Editing a minibinder against 3-deoxy-manno-octulosonate cytidylyltransferase

The target was 3-deoxy-manno-octulosonate cytidylyltransferase from Pseudomonadota.

Target sequence: MVVNVQGDEPLIAPELIDRTAEVLVENNVQMATAAHELHDFDELMNPNAVKVVLDKNRNAIYFSRAPIPYPRDAMRAGKREMPFETAVLRHIGIYAYRVGFLQRYTEMSVSSLETIESLEQLRVLWHGYSIAVETAKEAPAAGVDTQEDLDRVRAVFQTV

Starting binder sequence: GIVEKIKRILKELVKKYGNDARKILLELDKEAEKLGYEVIAVNSPYFYPHKREDFLEEGGNRYYVEDLKTKTIVLYLYN

Here is the predicted structure of the unmutated complex.
Amino acid sequence: MVVNVQGDEPLIAPELIDRTAEVLVENNVQMATAAHELHDFDELMNPNAVKVVLDKNRNAIYFSRAPIPYPRDAMRAGKREMPFETAVLRHIGIYAYRVGFLQRYTEMSVSSLETIESLEQLRVLWHGYSIAVETAKEAPAAGVDTQEDLDRVRAVFQTV
Amino acid sequence: GIVEKIKRILKELVKKYGNDARKILLELDKEAEKLGYEVIAVNSPYFYPHKREDFLEEGGNRYYVEDLKTKTIVLYLYN
Repeated sequence: MVVNVQGDEPLIAPELIDRTAEVLVENNVQMATAAHELHDFDELMNPNAVKVVLDKNRNAIYFSRAPIPYPRDAMRAGKREMPFETAVLRHIGIYAYRVGFLQRYTEMSVSSLETIESLEQLRVLWHGYSIAVETAKEAPAAGVDTQEDLDRVRAVFQTV
Repeated sequence: GIVEKIKRILKELVKKYGNDARKILLELDKEAEKLGYEVIAVNSPYFYPHKREDFLEEGGNRYYVEDLKTKTIVLYLYN
């Protein structure tokens, strides 16, 4: 469900879904997903929130339950401060993929990285394929921030 | 146009294969290729009907077809 907010607040979820398909084409990759900016230090440290870091072309470098990127200087100083040099991103379980990729995906062996993190999308990265990521400034409305929603979308990919 | 053609093909595939989404997607991709189109699928729990009211509902799944205008069809699916 997309929450229709009053006044000037944007409706994020439908546009983010459309943009996820578009970034796949723009980056000429087999798979794309989405993320939103994360501003809360407790969420950065929360292992139930999946973080993603991107290269300059908006392709995922890594997904992790760990706090990435790690704010080393703030942590050494005992400060609970978010990085300000770049946005920290929380993964959103929306996936776009070229249908022709499904056959190759079923032939991919399970990776140790995805098993350790319990993150199936790491299989794609481990096999050398890029995943493009569309970002949003804020979390989409209700139903996107829950781990149960992320797990549901992720499991659908296995049943395709 | 192309969207109507893809919708017709999809409806026949859903009738033939029921809720076998993988088979339906793979067969749709083959048929789209004959028309010069590639298919991208989008899986999302957040894609609700009030924005895409002309979706096709078959076999317990809801499908929405969109033409990206770059010889690419996007198929949004959720249930």

Nothing was measured at the bench: all structures and effects on binding were a model's predictions.

Round 1 changed binder Glu38 to Trp and His50 to Pro, and the result was a large predicted loss. Glu38, in the binder's first strand, had formed a salt bridge with target Arg98. Tryptophan still lay against that arginine but could not pair with its charge, a likely cost. Binder position 50, in a loop, had no lasting target contact either way, although proline could have strained the loop. The starting design remained the current lead.

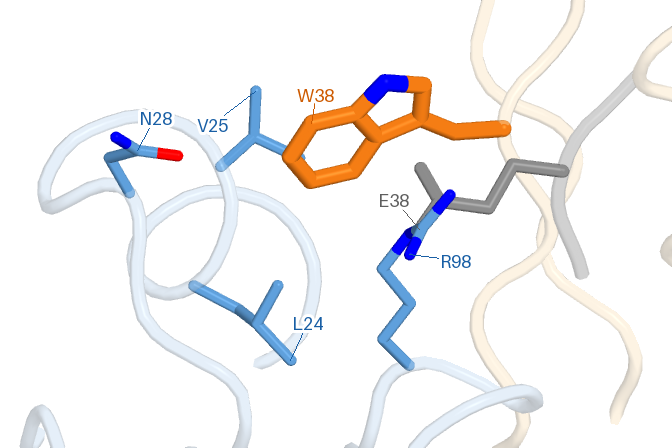
Binder Glu38 to Trp, with the old side chain in gray, the new one in orange, and target Leu24, Val25, Asn28 and Arg98 in blue. Only one of the repeated predictions is pictured each time, with dashes for its possible hydrogen bonds; a bond that most other predictions lack is treated as absent in the text.

In round 2, binder Arg52 to Tyr left predicted binding about level. This loop residue gave up its salt bridge with target Asp18, and the tyrosine found no steady partner, while binder Tyr48 picked up contact with target Ile17. The bridge may have been dispensable here, or the new contact may have offset it. The edit was not kept.

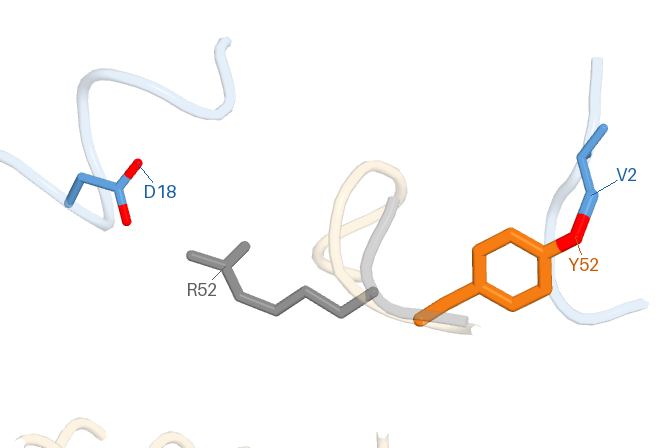
Binder Arg52 to Tyr, with target Val2 and Asp18.

Round 3 combined binder Ala41 to Trp with Tyr46 to Val, for a predicted loss. In the first strand, Trp41 kept the backbone hydrogen bond to target Tyr97 and reached target Leu102, Val153, Val156 and Phe157. In the following loop, Tyr46 had nestled against target Ile92, Ile94, Gly143 and Val144, hydrogen bonding to the Val144 backbone. The short valine did none of this, and the binder shifted. Either the missing ring or the added bulk could have been responsible.

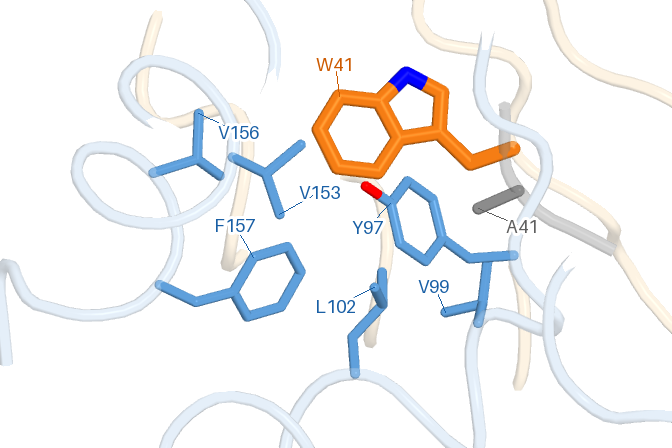
Binder Ala41 to Trp, with target Tyr97, Val99, Leu102, Val153, Val156 and Phe157.

Binder Glu38 to Pro and Val39 to Met brought a predicted loss in round 4. Methionine preserved the backbone hydrogen bond and packing with target Val99, although binder Leu25 lost touch with that residue. Proline abandoned target Arg98 altogether, and it generally fits strands poorly. As in round 1, the missing salt bridge was a plausible cause, but the second edit prevented a firm assignment.

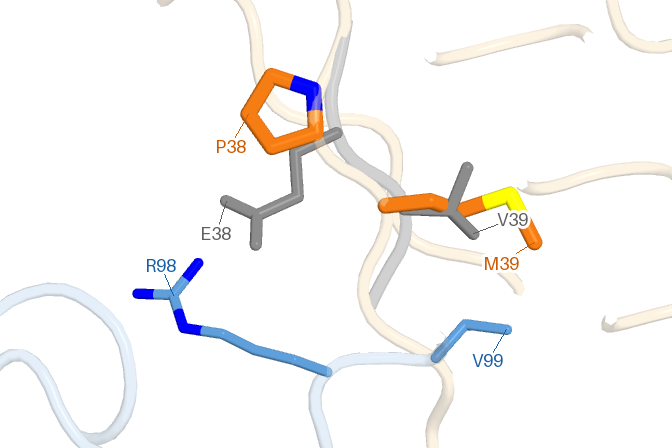
Binder Val39 to Met and Glu38 to Pro, with target Arg98 and Val99.

Round 5 tried binder Ser44 to Leu and Lys51 to Leu, with no appreciable predicted change. At the end of the first strand, Leu44 kept contact with target Ile17 but not Ile94. In the loop, Leu51 lost the lysine's contact with target Pro14 and its salt bridge to Asp18. Binder Asn43 also lost its backbone bond to target Tyr95. New contacts may have compensated: binder Tyr46 met target Pro10 and Leu11, and binder Tyr48 hydrogen bonded to the backbone of target Ile12. Neither edit was retained.

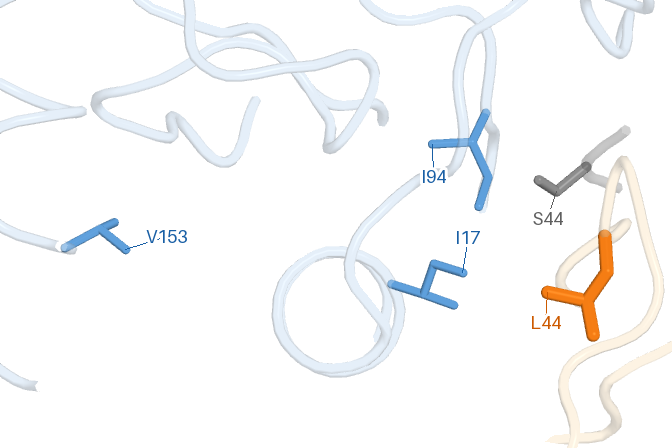
Binder Ser44 to Leu, with target Ile17, Ile94 and Val153.

Round 6 changed binder Tyr64 to Ala and produced a predicted gain. Neither side chain at this third-strand position engaged the target, and the only contact difference was that binder Arg22 left target Val160. The contacts did not explain the improvement. The design with Ala64 became the current lead.

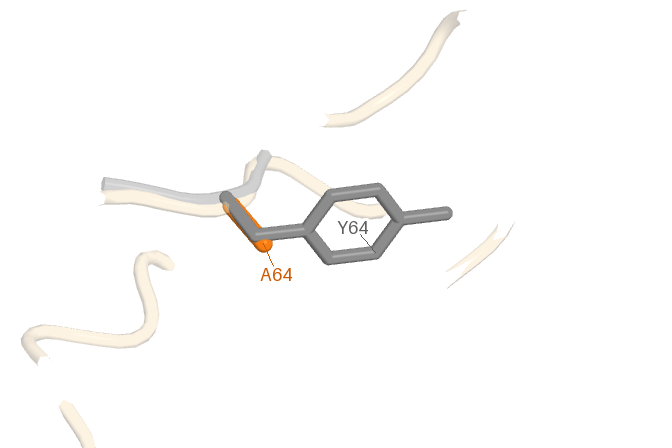
Binder Tyr64 to Ala, with the old binder laid onto the new pose and no target residue near enough to draw.

In round 7, binder Pro49 to Ile gave a predicted loss. This loop position went from grazing target Met1 to grazing Ile12 and Pro14. Binder Arg22 traded target Thr106 for Val160, and binder Pro45 met target Val153. These small changes offered no clear cause, though proline's rigid ring may have helped shape the loop.

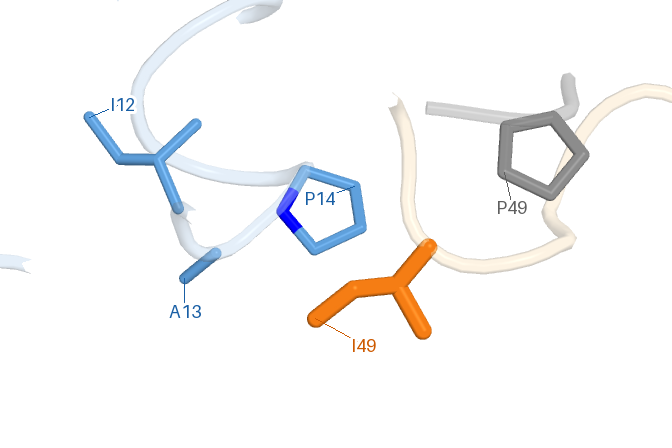
Binder Pro49 to Ile, with target Ile12, Ala13 and Pro14 and the old binder overlaid on the new pose.

Binder Asn43 to Tyr, in round 8, came out as a predicted loss. The first strand kept its backbone hydrogen bond to target Tyr95, but the asparagine had also rested against target Tyr97 and hydrogen bonded to it. Tyrosine gave up both interactions and leaned on target Val156. This single edit suggested that a compact polar side chain suited the site better than a large ring.

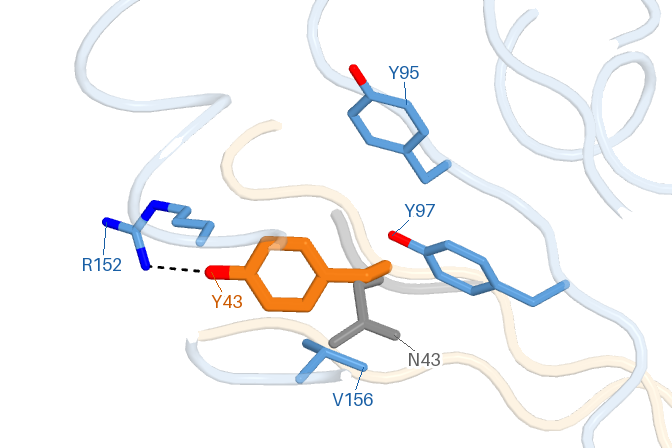
Binder Asn43 to Tyr, with target Tyr95, Tyr97, Arg152 and Val156 and the old binder overlaid on the new pose.

Round 9 paired binder Ser44 to Glu with Pro49 to Gly, and a predicted loss followed. Glu44 touched target Ile17 but no longer Ile94, while Gly49 still only brushed target Met1. The binder moved, separating its Leu25 from target Tyr97 and its Tyr46 from target Ile94 and Pro140. A charge beside hydrophobic residues and a floppier loop were both reasonable suspects.

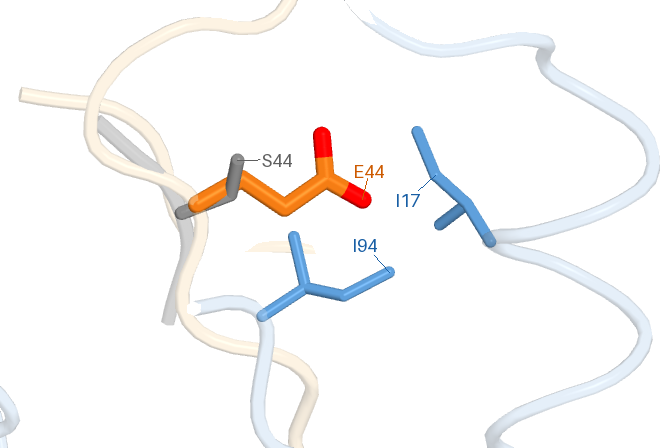
Binder Ser44 to Glu, with target Ile17 and Ile94 and the old binder overlaid on the new pose.

Round 10 revisited binder Arg52 to Tyr, now alongside Ala64, and predicted binding was essentially unchanged. In the current lead's model the arginine had no persistent target partner, and neither did its replacement. Binder Ile40 gained contact with target Arg98 without evident benefit, and Arg52 stayed.

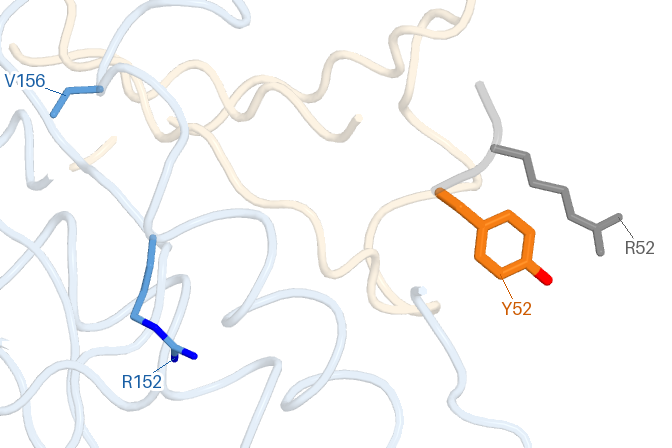
Binder Arg52 to Tyr, with target Arg152 and Val156.

In round 11, binder Asp29 to Asn and Glu57 to Ile were together predicted to be roughly neutral. Position 29, on the second helix, lay against target Val99 with or without its charge, and position 57, on the second strand, stayed clear of the target. The binder shifted, to no apparent advantage, and the edits were dropped.

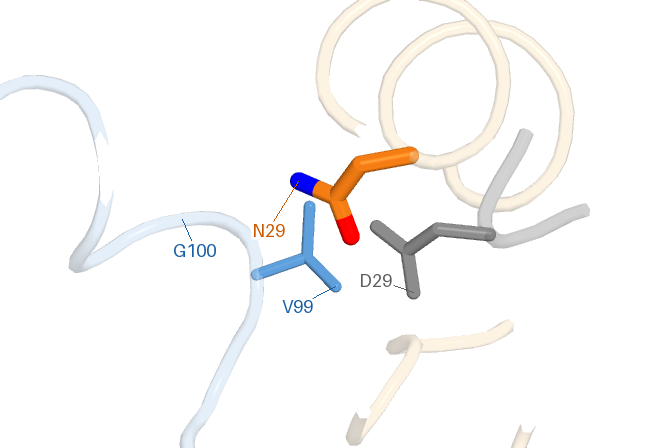
Binder Asp29 to Asn, with target Val99 and Gly100.

Binder Asp29 to Ile and Glu38 to Ser led to a large predicted loss in round 12. Isoleucine maintained contact with target Val99, but the short, neutral serine lost the salt bridge and scarcely reached target Arg98. Binder Leu25 also parted from target Tyr97. Designs with tryptophan, proline and serine at binder position 38 had now all fallen behind, pointing to the charge pair as important, although each carried another edit.

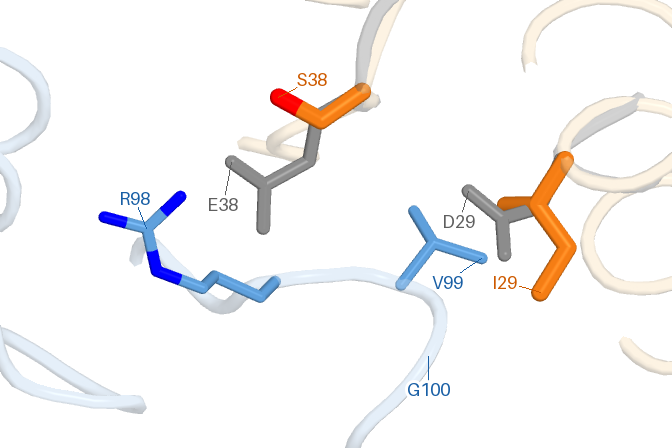
Binder Asp29 to Ile and Glu38 to Ser, with target Arg98, Val99 and Gly100 and the old binder overlaid on the new pose.

Round 13 changed binder Arg22 to Pro and Ala41 to Ile, and the predicted loss was large. Position 22, in the second helix, exchanged target Thr106 for Val160, while Ile41 kept the backbone bond and packing with target Tyr97. The binder shifted, and its Leu25 came away from target Tyr97, Val99 and Leu102. Proline might have distorted the helix, or the bulkier isoleucine might have wedged it off the target.

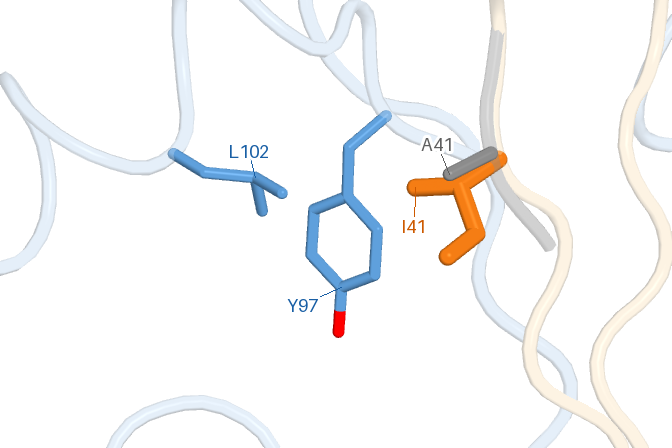
Binder Ala41 to Ile, with target Tyr97 and Leu102 and the old binder overlaid on the new pose.

Round 14 combined binder Asp29 to Leu with Lys51 to Tyr, for a predicted gain. Leucine offered target Val99 a hydrophobic neighbor in place of a charged one. Lys51 had no stable contact in the current lead, whereas Tyr51 settled against target Pro14, a common pairing of rings. Binder Tyr48 also gained target Ala13, while binder Ser44 lost target Ile94. Better nonpolar packing plausibly helped, though neither edit could be credited alone. Both joined Ala64 in the current lead.

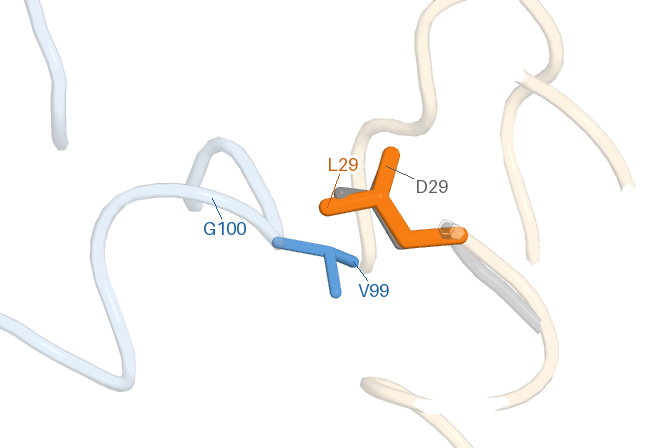
Binder Asp29 to Leu, with target Val99 and Gly100 and the old binder overlaid on the new pose.

In round 15, binder Val42 to Thr caused a large predicted loss. This first-strand residue kept its contact with target Ala96 and added both contact with Ile17 and a hydrogen bond to the Tyr95 backbone. However, the binder moved: its Asn43 lost the hydrogen bond and packing with target Tyr97, and its Leu25 left that residue too. The new hydroxyl may have found a partner at the expense of the surrounding fit.

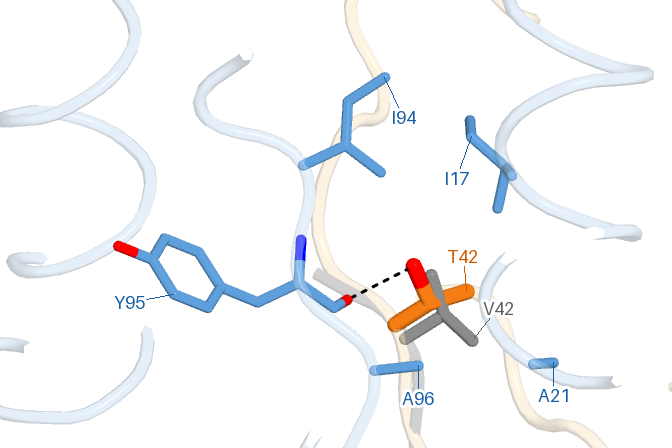
Binder Val42 to Thr, with target Ile17, Ala21, Ile94, Tyr95 and Ala96.

Binder His50 to Asp, in round 16, also gave a large predicted loss. Neither residue held a target contact, yet the binder was displaced, its Arg22 leaving target Thr106 and its Asn43 releasing target Tyr97. Direct contacts could not account for this. An effect on the loop's shape or charge was possible, and would also fit round 1, where proline occupied this position.

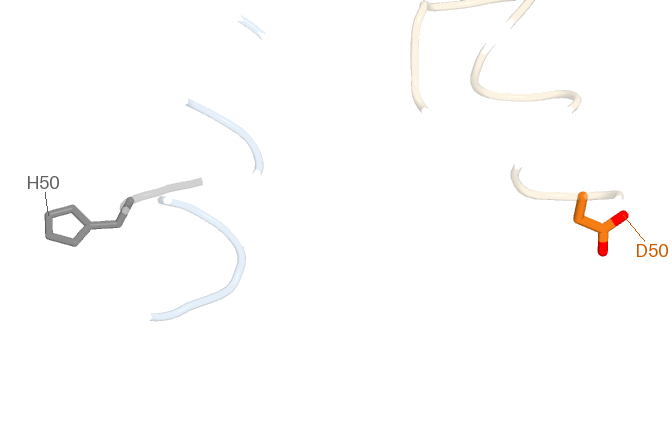
Binder His50 to Asp, with the old binder laid onto the new pose and no target residue near enough to draw.

Round 17 put binder Leu25 to Ala together with Arg52 to Tyr, resulting in a large predicted loss. From the second helix, Leu25 had spanned target Tyr97, Val99 and Leu102, whereas alanine reached only Val99. Arg52 formed a salt bridge with target Asp18 in the current lead, and tyrosine removed it. The binder shifted as well, detaching its Asn43 from target Tyr97 and its Tyr46 from target Ile92.

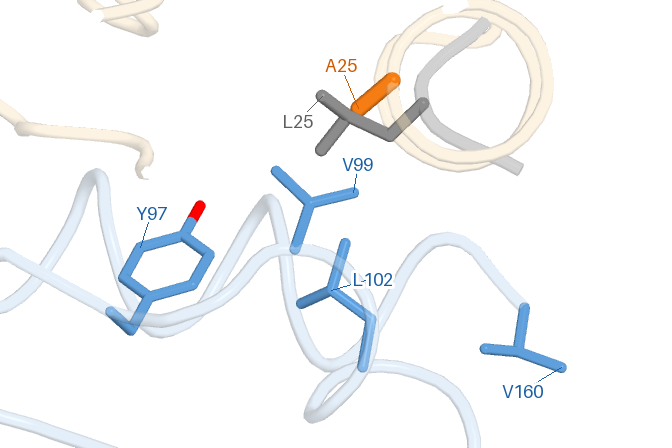
Binder Leu25 to Ala, with target Tyr97, Val99, Leu102 and Val160.

Round 18 tried binder Leu25 to Ala alone, and predicted binding held about steady. Alanine again reached only target Val99, but binder Asn43 kept its hold on target Tyr97. Binder Tyr51 met target Asp18, and binder Glu66 no longer sat near that like charge, perhaps offsetting the lost packing. The previous round's loss therefore seemed to require Arg52 to Tyr. That edit had been harmless in earlier leads but was never tried alone in this one, so it may have mattered either by itself or only in combination. Leu25 was retained.

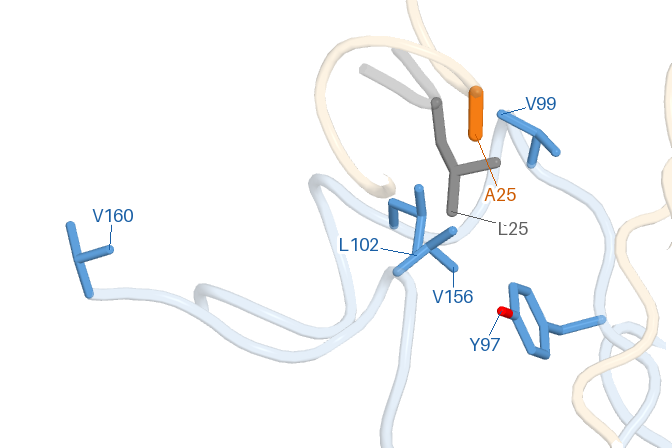
Binder Leu25 to Ala, with target Tyr97, Val99, Leu102, Val156 and Val160.

The best design overall came from round 14 and carried Asp29 to Leu, Lys51 to Tyr and Tyr64 to Ala. It showed a large predicted gain over the start, with a confidently modelled interface.

Final binder sequence: GIVEKIKRILKELVKKYGNDARKILLELLKEAEKLGYEVIAVNSPYFYPHYREDFLEEGGNRYAVEDLKTKTIVLYLYN

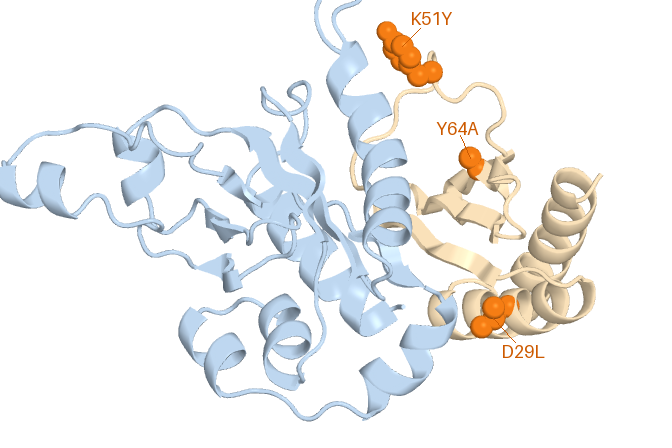
The final complex, with the target in pale blue, the binder in pale orange and side chains that differ from the start as orange spheres.

Against this target, the predictions favored a binder strand whose Val39, Ala41 and Asn43 made backbone hydrogen bonds with target Val99, Tyr97 and Tyr95, respectively. Single edits supported a nonpolar valine at binder position 42, against target Ala96, and a compact polar asparagine at 43, bonded to target Tyr97. Paired edits suggested, less firmly, an acid at binder position 38 for target Arg98, a small residue at 41, and an aromatic ring at 46 for the patch around target Ile92, Ile94 and Val144.

Around that strand, the favored design set binder Leu29 against target Val99 and binder Tyr51 against target Pro14, with alanine at 64 helping for reasons the contacts did not reveal. Binder Leu25 and Arg52 each tolerated a lone edit where it was tried, but the predictions argued against replacing both. They also discouraged disturbing binder Pro49 or His50, despite their scant contact with the target, and, more tentatively, putting proline into the contacting helix or strand. Extra contacts were a poor bargain when the binder shifted and lost the fit it already had.